The target is the bacterial CRISPR-associated protein Cmr5.

Target sequence: MKKRIENYIEKAIKLIEEDLSNKKIESLSSAFNGYISSFGAALIQSDLKIAVALFENKKSSKKADSTYLMNLILRLIDENAEEDMLLKYIINSDENEKALKNKIKDAAIAVKLAIRTFDLKDE

Starting nanobody sequence: QVQLQESGGGSVQAGGSLTLSCAASGYIDGFRIMGWFRQAPGKENEGVAAIVVSDGNTTYADSVKGRFTISRDNAKDTVYLRMNSLKPEDTAIYYCASFVYSYRTGDLDEYWGQGTQVTVSS

Co-folded model of the target and the binder:
């Protein structure tokens, strides 16, 4: 397994544990598996900024779950980020877009794997 | 404030074509994505097509690839969705959306039109 993904899994587990403990989220929804898998597919098939916009937009009835997953990815790729949204971070980044997209893809894989270590609440 | 005005919706038989327009007005300075979303009765809102205004990069939902084309006319600040080979499954309210990031303020704002009905009969 790629070392960056392994490091991201460890960080993601700790962040999710903290977020549950601090009531930033009440539980992990079983829908999170579907959302993170869909995001991974969108990254392969779509422009990076459009893919993130689709998962952070305000019109979705599942907005809170998708926004949390994007925030989790942001914290994995840059723990010191000042932006509160992944899309803003991408727009402001000086990093090569292909390199940034690869980091985000690795973070999405790590989130998917980290979620499996928790009890998921059925929707 | 940005305002979005959709037009071009209507009824058409399966196999037909329609073109939707979305005209943007108001102050628009910054990074922009414009696109179309749709909501069929009893279903969640889904993305259909989008374009990054500055570079023209586009994305399409798998269900519309090869049938729908998004394009823009920067002089009119208008985005078009040309819909060919329409199917009954394409029946929905279509919403124009604009995602605007201000480089000056750091704000990211979403703007949505009121929607235009597309009905495709078999």
């Amino acid at each position: 397994m790629k070392k960056r993904i392994e490091n991201y899994i460890e960080k993601a587990i700790k962040l999710i544990e903290e977020d549950l403990s601090n009531k930033k989220i009440e539980s992990l929804s079983s829908a999170f598996n579907g959302y993170i898998s869909s995001f991974g597919a969108a990254l392969i098939q779509s422009d990076l900024k459009i893919a993130v916009a689709l998962f952070e937009n305000k019109k979705s009835s599942k907005k809170a779950d998708s926004t949390y997953l994007m925030n989790l990815i942001l914290r994995l790729i840059d723990e010191n980020a000042e932006e509160d949204m992944l899309l803003k971070y991408i727009i402001n980044s000086d990093e090569n877009e292909k390199a940034l997209k690869n980091k985000i893809k690795d973070a999405a894989i790590a989130v998917k794997l980290a979620i499996r270590t928790f009890d998921l609440k059925d929707e | 404030q940005v305002q979005l005005q959709e037009s071009g919706g209507g009824s058409v038989q399966a196999g037909g074509s329609l073109t939707l327009s979305c005209a943007a007005s108001g102050y628009i300075d910054g990074f922009r994505i414009m696109g179309w979303f749709r909501q069929a009765p009893g279903k969640e809102n889904e993305g259909v097509a989008a374009i990054v205004v500055s570079d023209g990069n586009t994305t399409y939902a798998d269900s519309v690839k090869g049938r729908f084309t998004i394009s823009r006319d920067n002089a009119k600040d208008t985005v078009y969705l040309r819909m060919n080979s329409l199917k009954p499954e394409d029946t929905a309210i279509y919403y124009c959306a604009s995602f605007v990031y201000s480089y000056r303020t750091g704000d990211l704002d979403e703007y949505w039109g009121q929607g235009t009905q597309v009905t495709v009969s078999s």

All structures and binding effects here were computed and would need confirming by experiment.

## Candidate 1: A50V

The binder's A50, in CDR2, rested against target I50. Incorporating A50V was predicted to reduce affinity. No reliable binding pose emerged, perhaps because there was little room for a branched side chain.

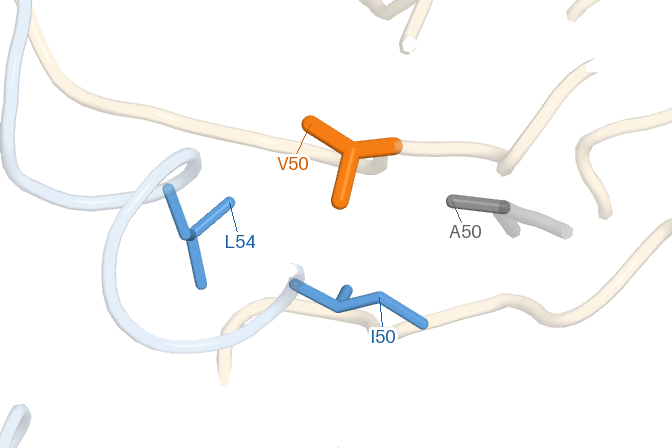
A50V near target I50 and L54, with the old side chain gray, the new one orange and target residues blue. Here and below, any dashes link polar atoms that lie close in one sampled model; the description keeps to bonds found in a majority of the models.

## Candidate 2: I33Q+Y103V

I33 in CDR1 lay against target K49 and I50, while Y103 in CDR3 grazed target I91. Against the working design, the I33Q+Y103V variant lost heavily on predicted affinity. It could not be placed confidently. Polar glutamine may have suited this greasy contact poorly, though either mutation could have been responsible.

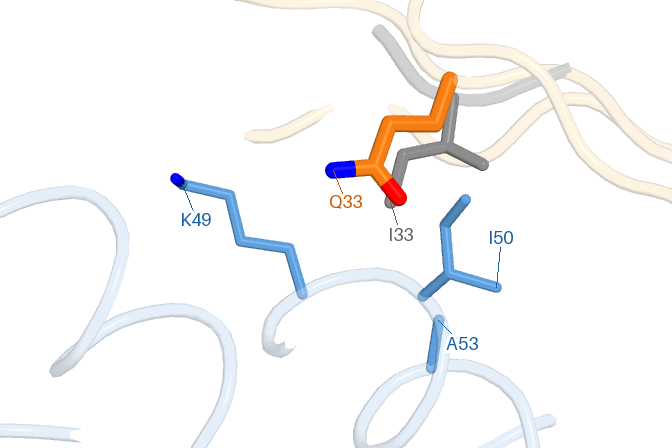
I33Q laid onto the earlier pose, with target K49, I50 and A53.

## Candidate 3: F31R+I33T

In CDR1, F31 touched target K49 and I91, and I33 touched target K49 and I50. The expected effect of F31R+I33T was much weaker binding. The pose was uncertain. Trading two hydrophobic residues for polar ones, one of them positive and beside a lysine, plausibly disrupted the patch.

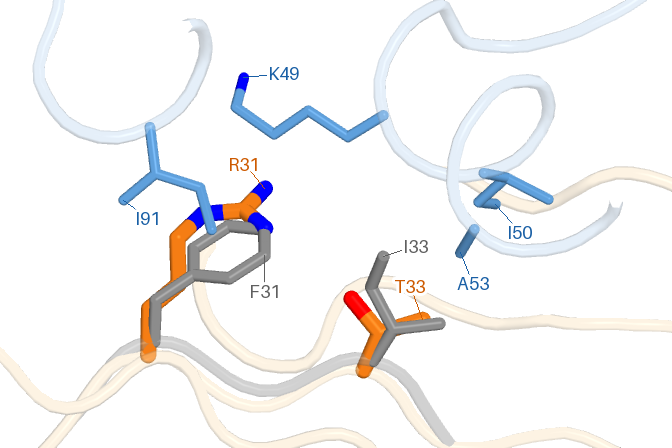
F31R+I33T laid onto the earlier pose, with target K49, I50, A53 and I91.

## Candidate 4: V52R

V52 in CDR2 contacted only target I50. The model suggested that V52R left affinity higher than before, and this became the working design.

Arginine kept that contact and added a salt bridge to target D47, so its longer reach probably helped. The surroundings shifted too. Binder I33 gained target A53, binder T59 lost its hydrogen bond to the D47 backbone, and framework E44 came close to the like-charged target D65.

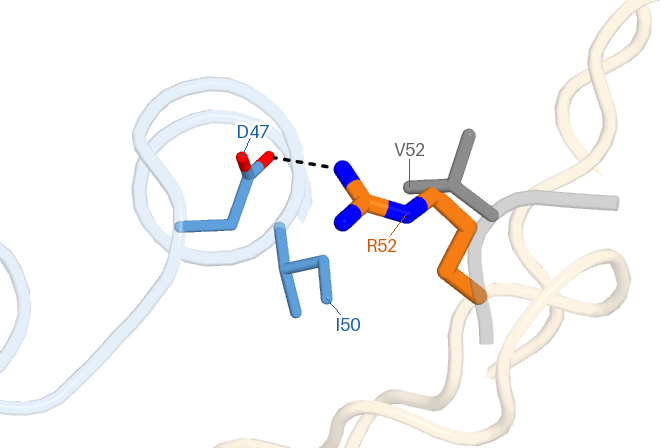
V52R with target D47 and I50.

## Candidate 5: T59R

T59 in CDR2 now hydrogen-bonded to target S46 and nestled against I50 and L54. Incorporating T59R was predicted to cut affinity sharply. No dependable pose was found. Arginine was probably too long for a niche where threonine offered both a hydroxyl and a compact hydrophobic surface.

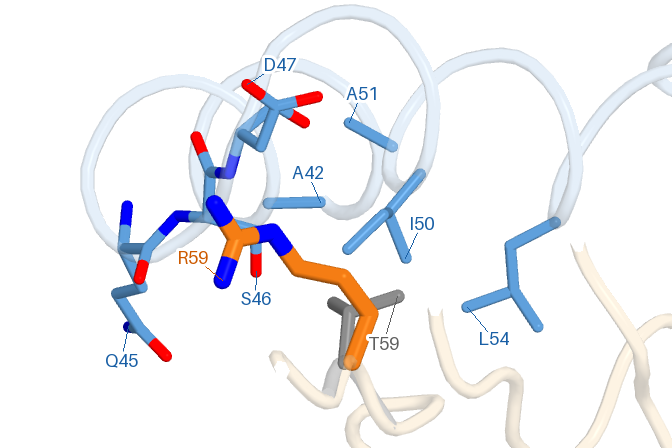
T59R laid onto the earlier pose, among target residues including S46, I50 and L54.

## Candidate 6: Y101G

Y101 in CDR3 leaned on target I91 and hydrogen-bonded to N92. The Y101G variant fell far behind the working design on predicted affinity. Its placement was unclear, but glycine has no side chain and presumably gave up both interactions while loosening the loop.

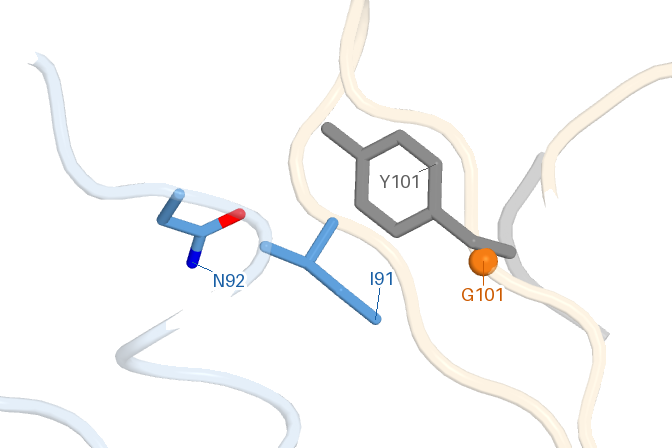
Y101G with target I91 and N92.

## Candidate 7: T59P+F99V

Binder T59 met target S46, I50 and L54, and F99 in CDR3 met target N57 and L87. The expected effect of T59P+F99V was far weaker binding. The model settled on no clear pose. Proline removes threonine's hydroxyl and can distort a strand, a plausible cause, although F99V may have contributed.

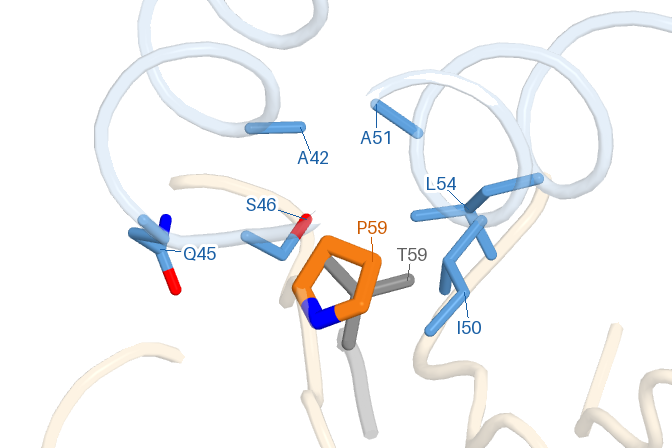
T59P among target residues including S46, I50 and L54.

## Candidate 8: R52S+G106A

Binder R52 paired with target D47 and touched I50, while G106 in CDR3 skimmed target K88. The model suggested that R52S+G106A left affinity much lower than before. Serine kept the I50 contact but lost D47, and the alanine's backbone hydrogen-bonded to K88. Shortening residue 52 may have outweighed that gain, but neither mutation was tried alone.

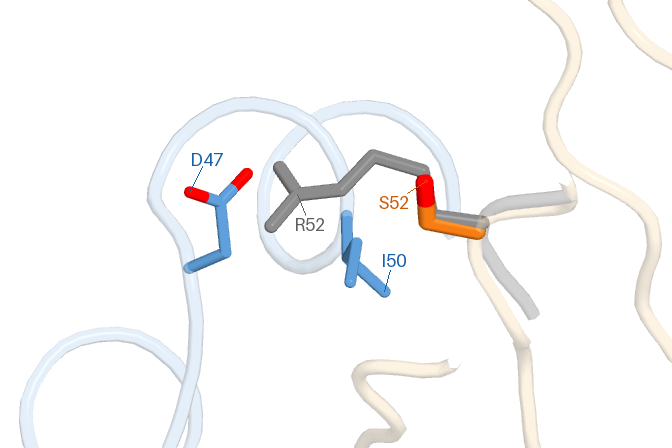
R52S with target D47 and I50.

## Candidate 9: Y101I

Isoleucine replaced the CDR3 tyrosine that engaged target I91 and N92. Incorporating Y101I was predicted to reduce affinity greatly. No trustworthy pose resulted. Hydrophobicity alone was apparently no substitute for tyrosine's flat ring and polar tip.

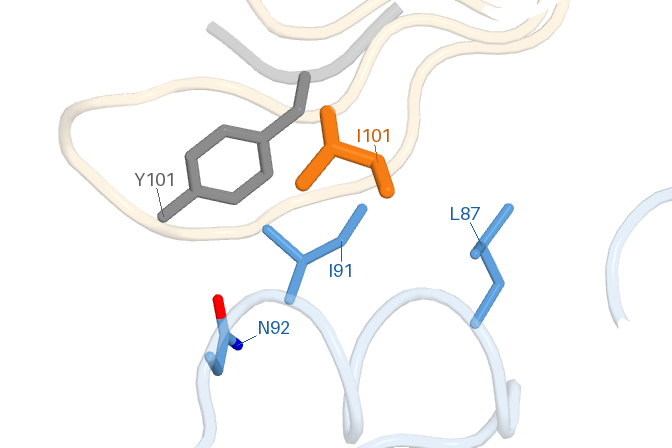
Y101I laid onto the earlier pose, with target L87, I91 and N92.

## Candidate 10: I33V

Binder I33 spanned target K49, I50 and A53. Against the working design, the I33V variant lost by a wide margin on computed affinity. Valine, just one carbon smaller, reached only A53, suggesting that isoleucine's full length was needed to fill this spot.

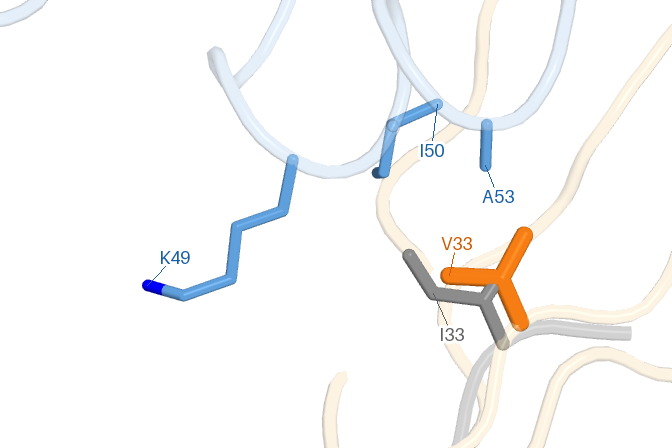
I33V with target K49, I50 and A53.

## Candidate 11: I33V+A50Y

Binder I33 sat against target K49, I50 and A53, while binder A50 only brushed target I50 and L54. The expected effect of I33V+A50Y was much weaker binding. The complex could not be modelled with confidence. I33V had already been costly alone, and tyrosine offered no rescue, possibly adding crowding.

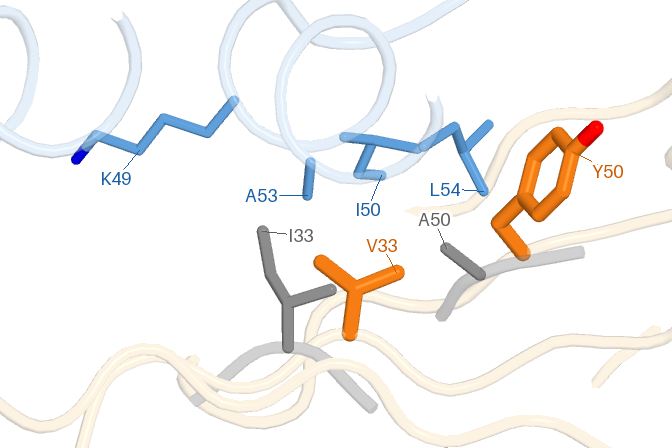
I33V+A50Y with target K49, I50, A53 and L54.

## Candidate 12: I33F+R52S

Binder I33 and R52 shared target I50, with the first also touching K49 and A53 and the second pairing with D47. The model suggested that I33F+R52S left affinity lower than before. Phenylalanine met target A53 and L87 but missed K49 and I50, and serine lost the salt bridge. Thinner coverage of the target from D47 to I50 was a likely cause.

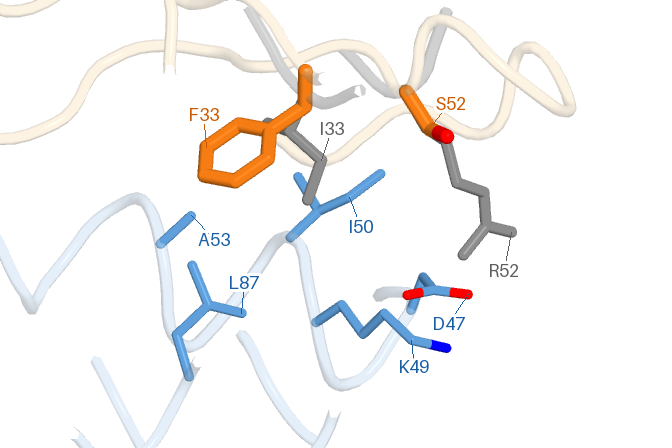
I33F+R52S with target D47, K49, I50, A53 and L87.

## Candidate 13: L108V

L108 in CDR3 pressed against target L87 and K88. Incorporating L108V was predicted to reduce affinity. Valine kept both partners, and binder D107 even gained a salt bridge to K88, so the contacts did not explain the loss.

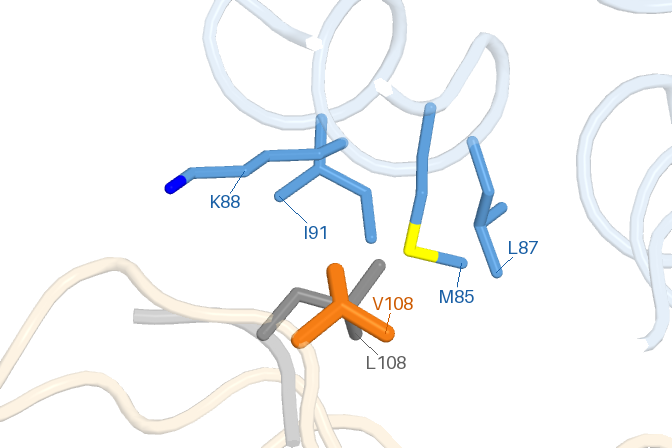
L108V with target M85, L87, K88 and I91.

## Candidate 14: R52F

Phenylalanine replaced the CDR2 arginine that contacted target D47 and I50. The R52F variant roughly tied with the working design on predicted affinity, and arginine stayed.

The ring lay against target K49 and I50, which may have made up for the missing salt bridge. Size therefore seemed to matter more here than charge. Binder Y101 also lost its hydrogen bond to target N92 without an evident net cost.

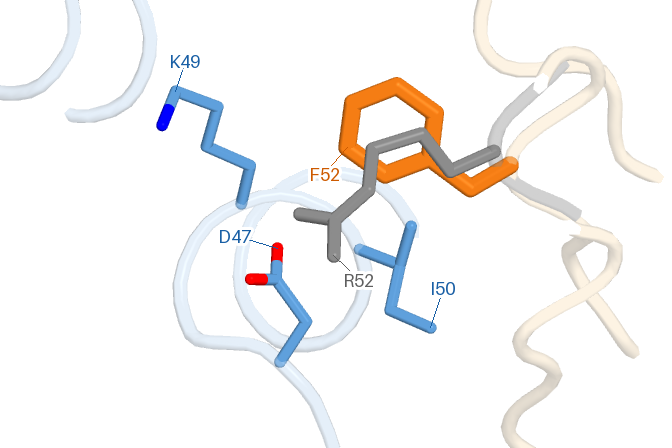
R52F with target D47, K49 and I50.

## Candidate 15: T58D+F99P

T58 in CDR2 made glancing contact with target S46 and I50, and F99 in CDR3 touched target N57 and L87. The expected effect of T58D+F99P was stronger binding, and both mutations joined V52R in the working design.

Aspartate remained at the fringe, while proline kept only the L87 contact. The backbone of binder L108 gained a hydrogen bond to target K58. Proline may have steadied CDR3 in a useful shape, but the two mutations' contributions could not be separated.

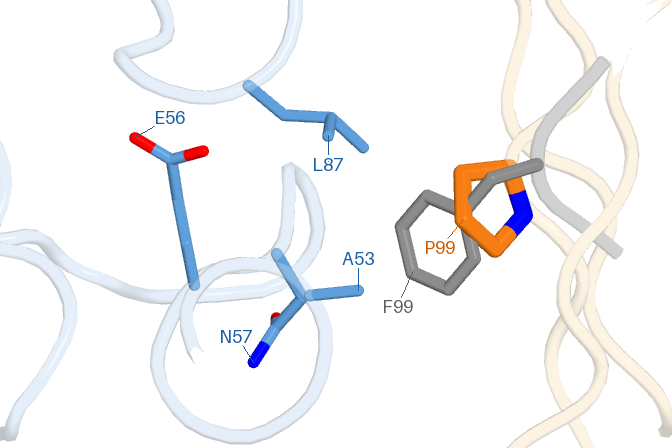
F99P with target A53, E56, N57 and L87.

## Candidate 16: Y101W

Binder Y101 still rested on target I91 and hydrogen-bonded to N92. The model suggested that Y101W left affinity far lower than before. Tryptophan touched both residues without making that bond, and binder T59 lost its bond to target S46. Since R52F had tolerated losing the N92 bond, tyrosine's overall fit probably mattered more than that bond alone.

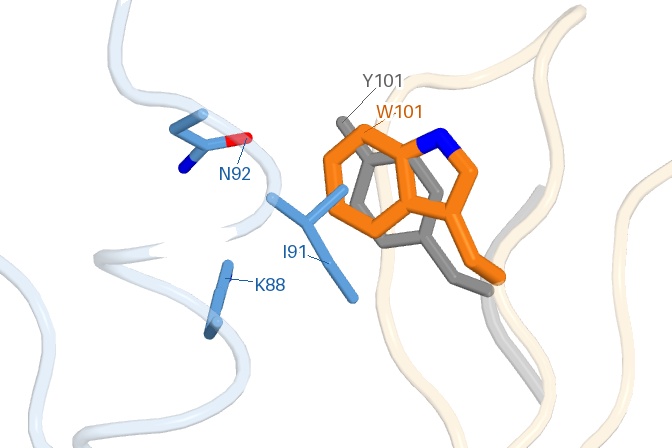
Y101W with target K88, I91 and N92.

## What Cmr5 wants from a binder

The best design was candidate 15, carrying V52R+T58D+F99P. It was predicted to bind far better than the starting nanobody, with a confidently modelled interface.

Final sequence: QVQLQESGGGSVQAGGSLTLSCAASGYIDGFRIMGWFRQAPGKENEGVAAIRVSDGNDTYADSVKGRFTISRDNAKDTVYLRMNSLKPEDTAIYYCASPVYSYRTGDLDEYWGQGTQVTVSS

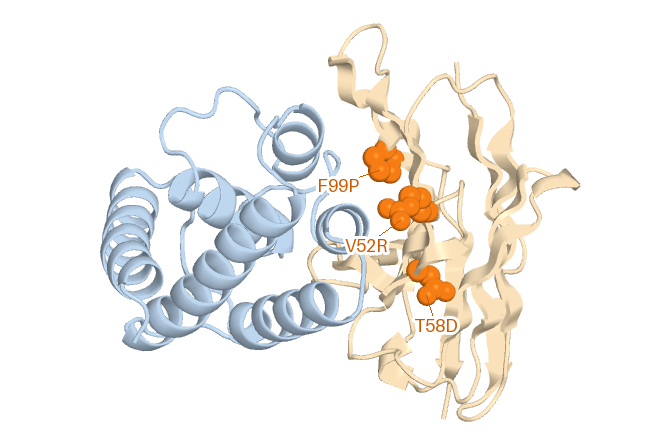
The final complex, with Cmr5 pale blue, the binder pale orange and the side chains of V52R+T58D+F99P as orange spheres.

The predictions favored a binder that closely surrounds target I50. That meant isoleucine at binder position 33, a small alanine at 50, and threonine at 59, which also hydrogen-bonded to target S46. Position 52 did best with a large side chain, either arginine reaching target D47 or phenylalanine lying against K49 and I50.

Along the target helix bearing L87, K88, I91 and N92, they favored tyrosine at binder position 101 and leucine at 108, with binder F31 bridging target I91 and K49. Aspartate at binder position 58 and proline at 99 were favored as a pair. Binder E110 and W112 covered target N57 to K59, but were never varied.

The changes to avoid, on these predictions, were shortening binder residue 33 or 108, adding bulk at 50 or 59, and swapping Y101 for something smaller or larger. Polar replacements in CDR1 and serine at 52 also fared poorly, though they appeared only in double mutants.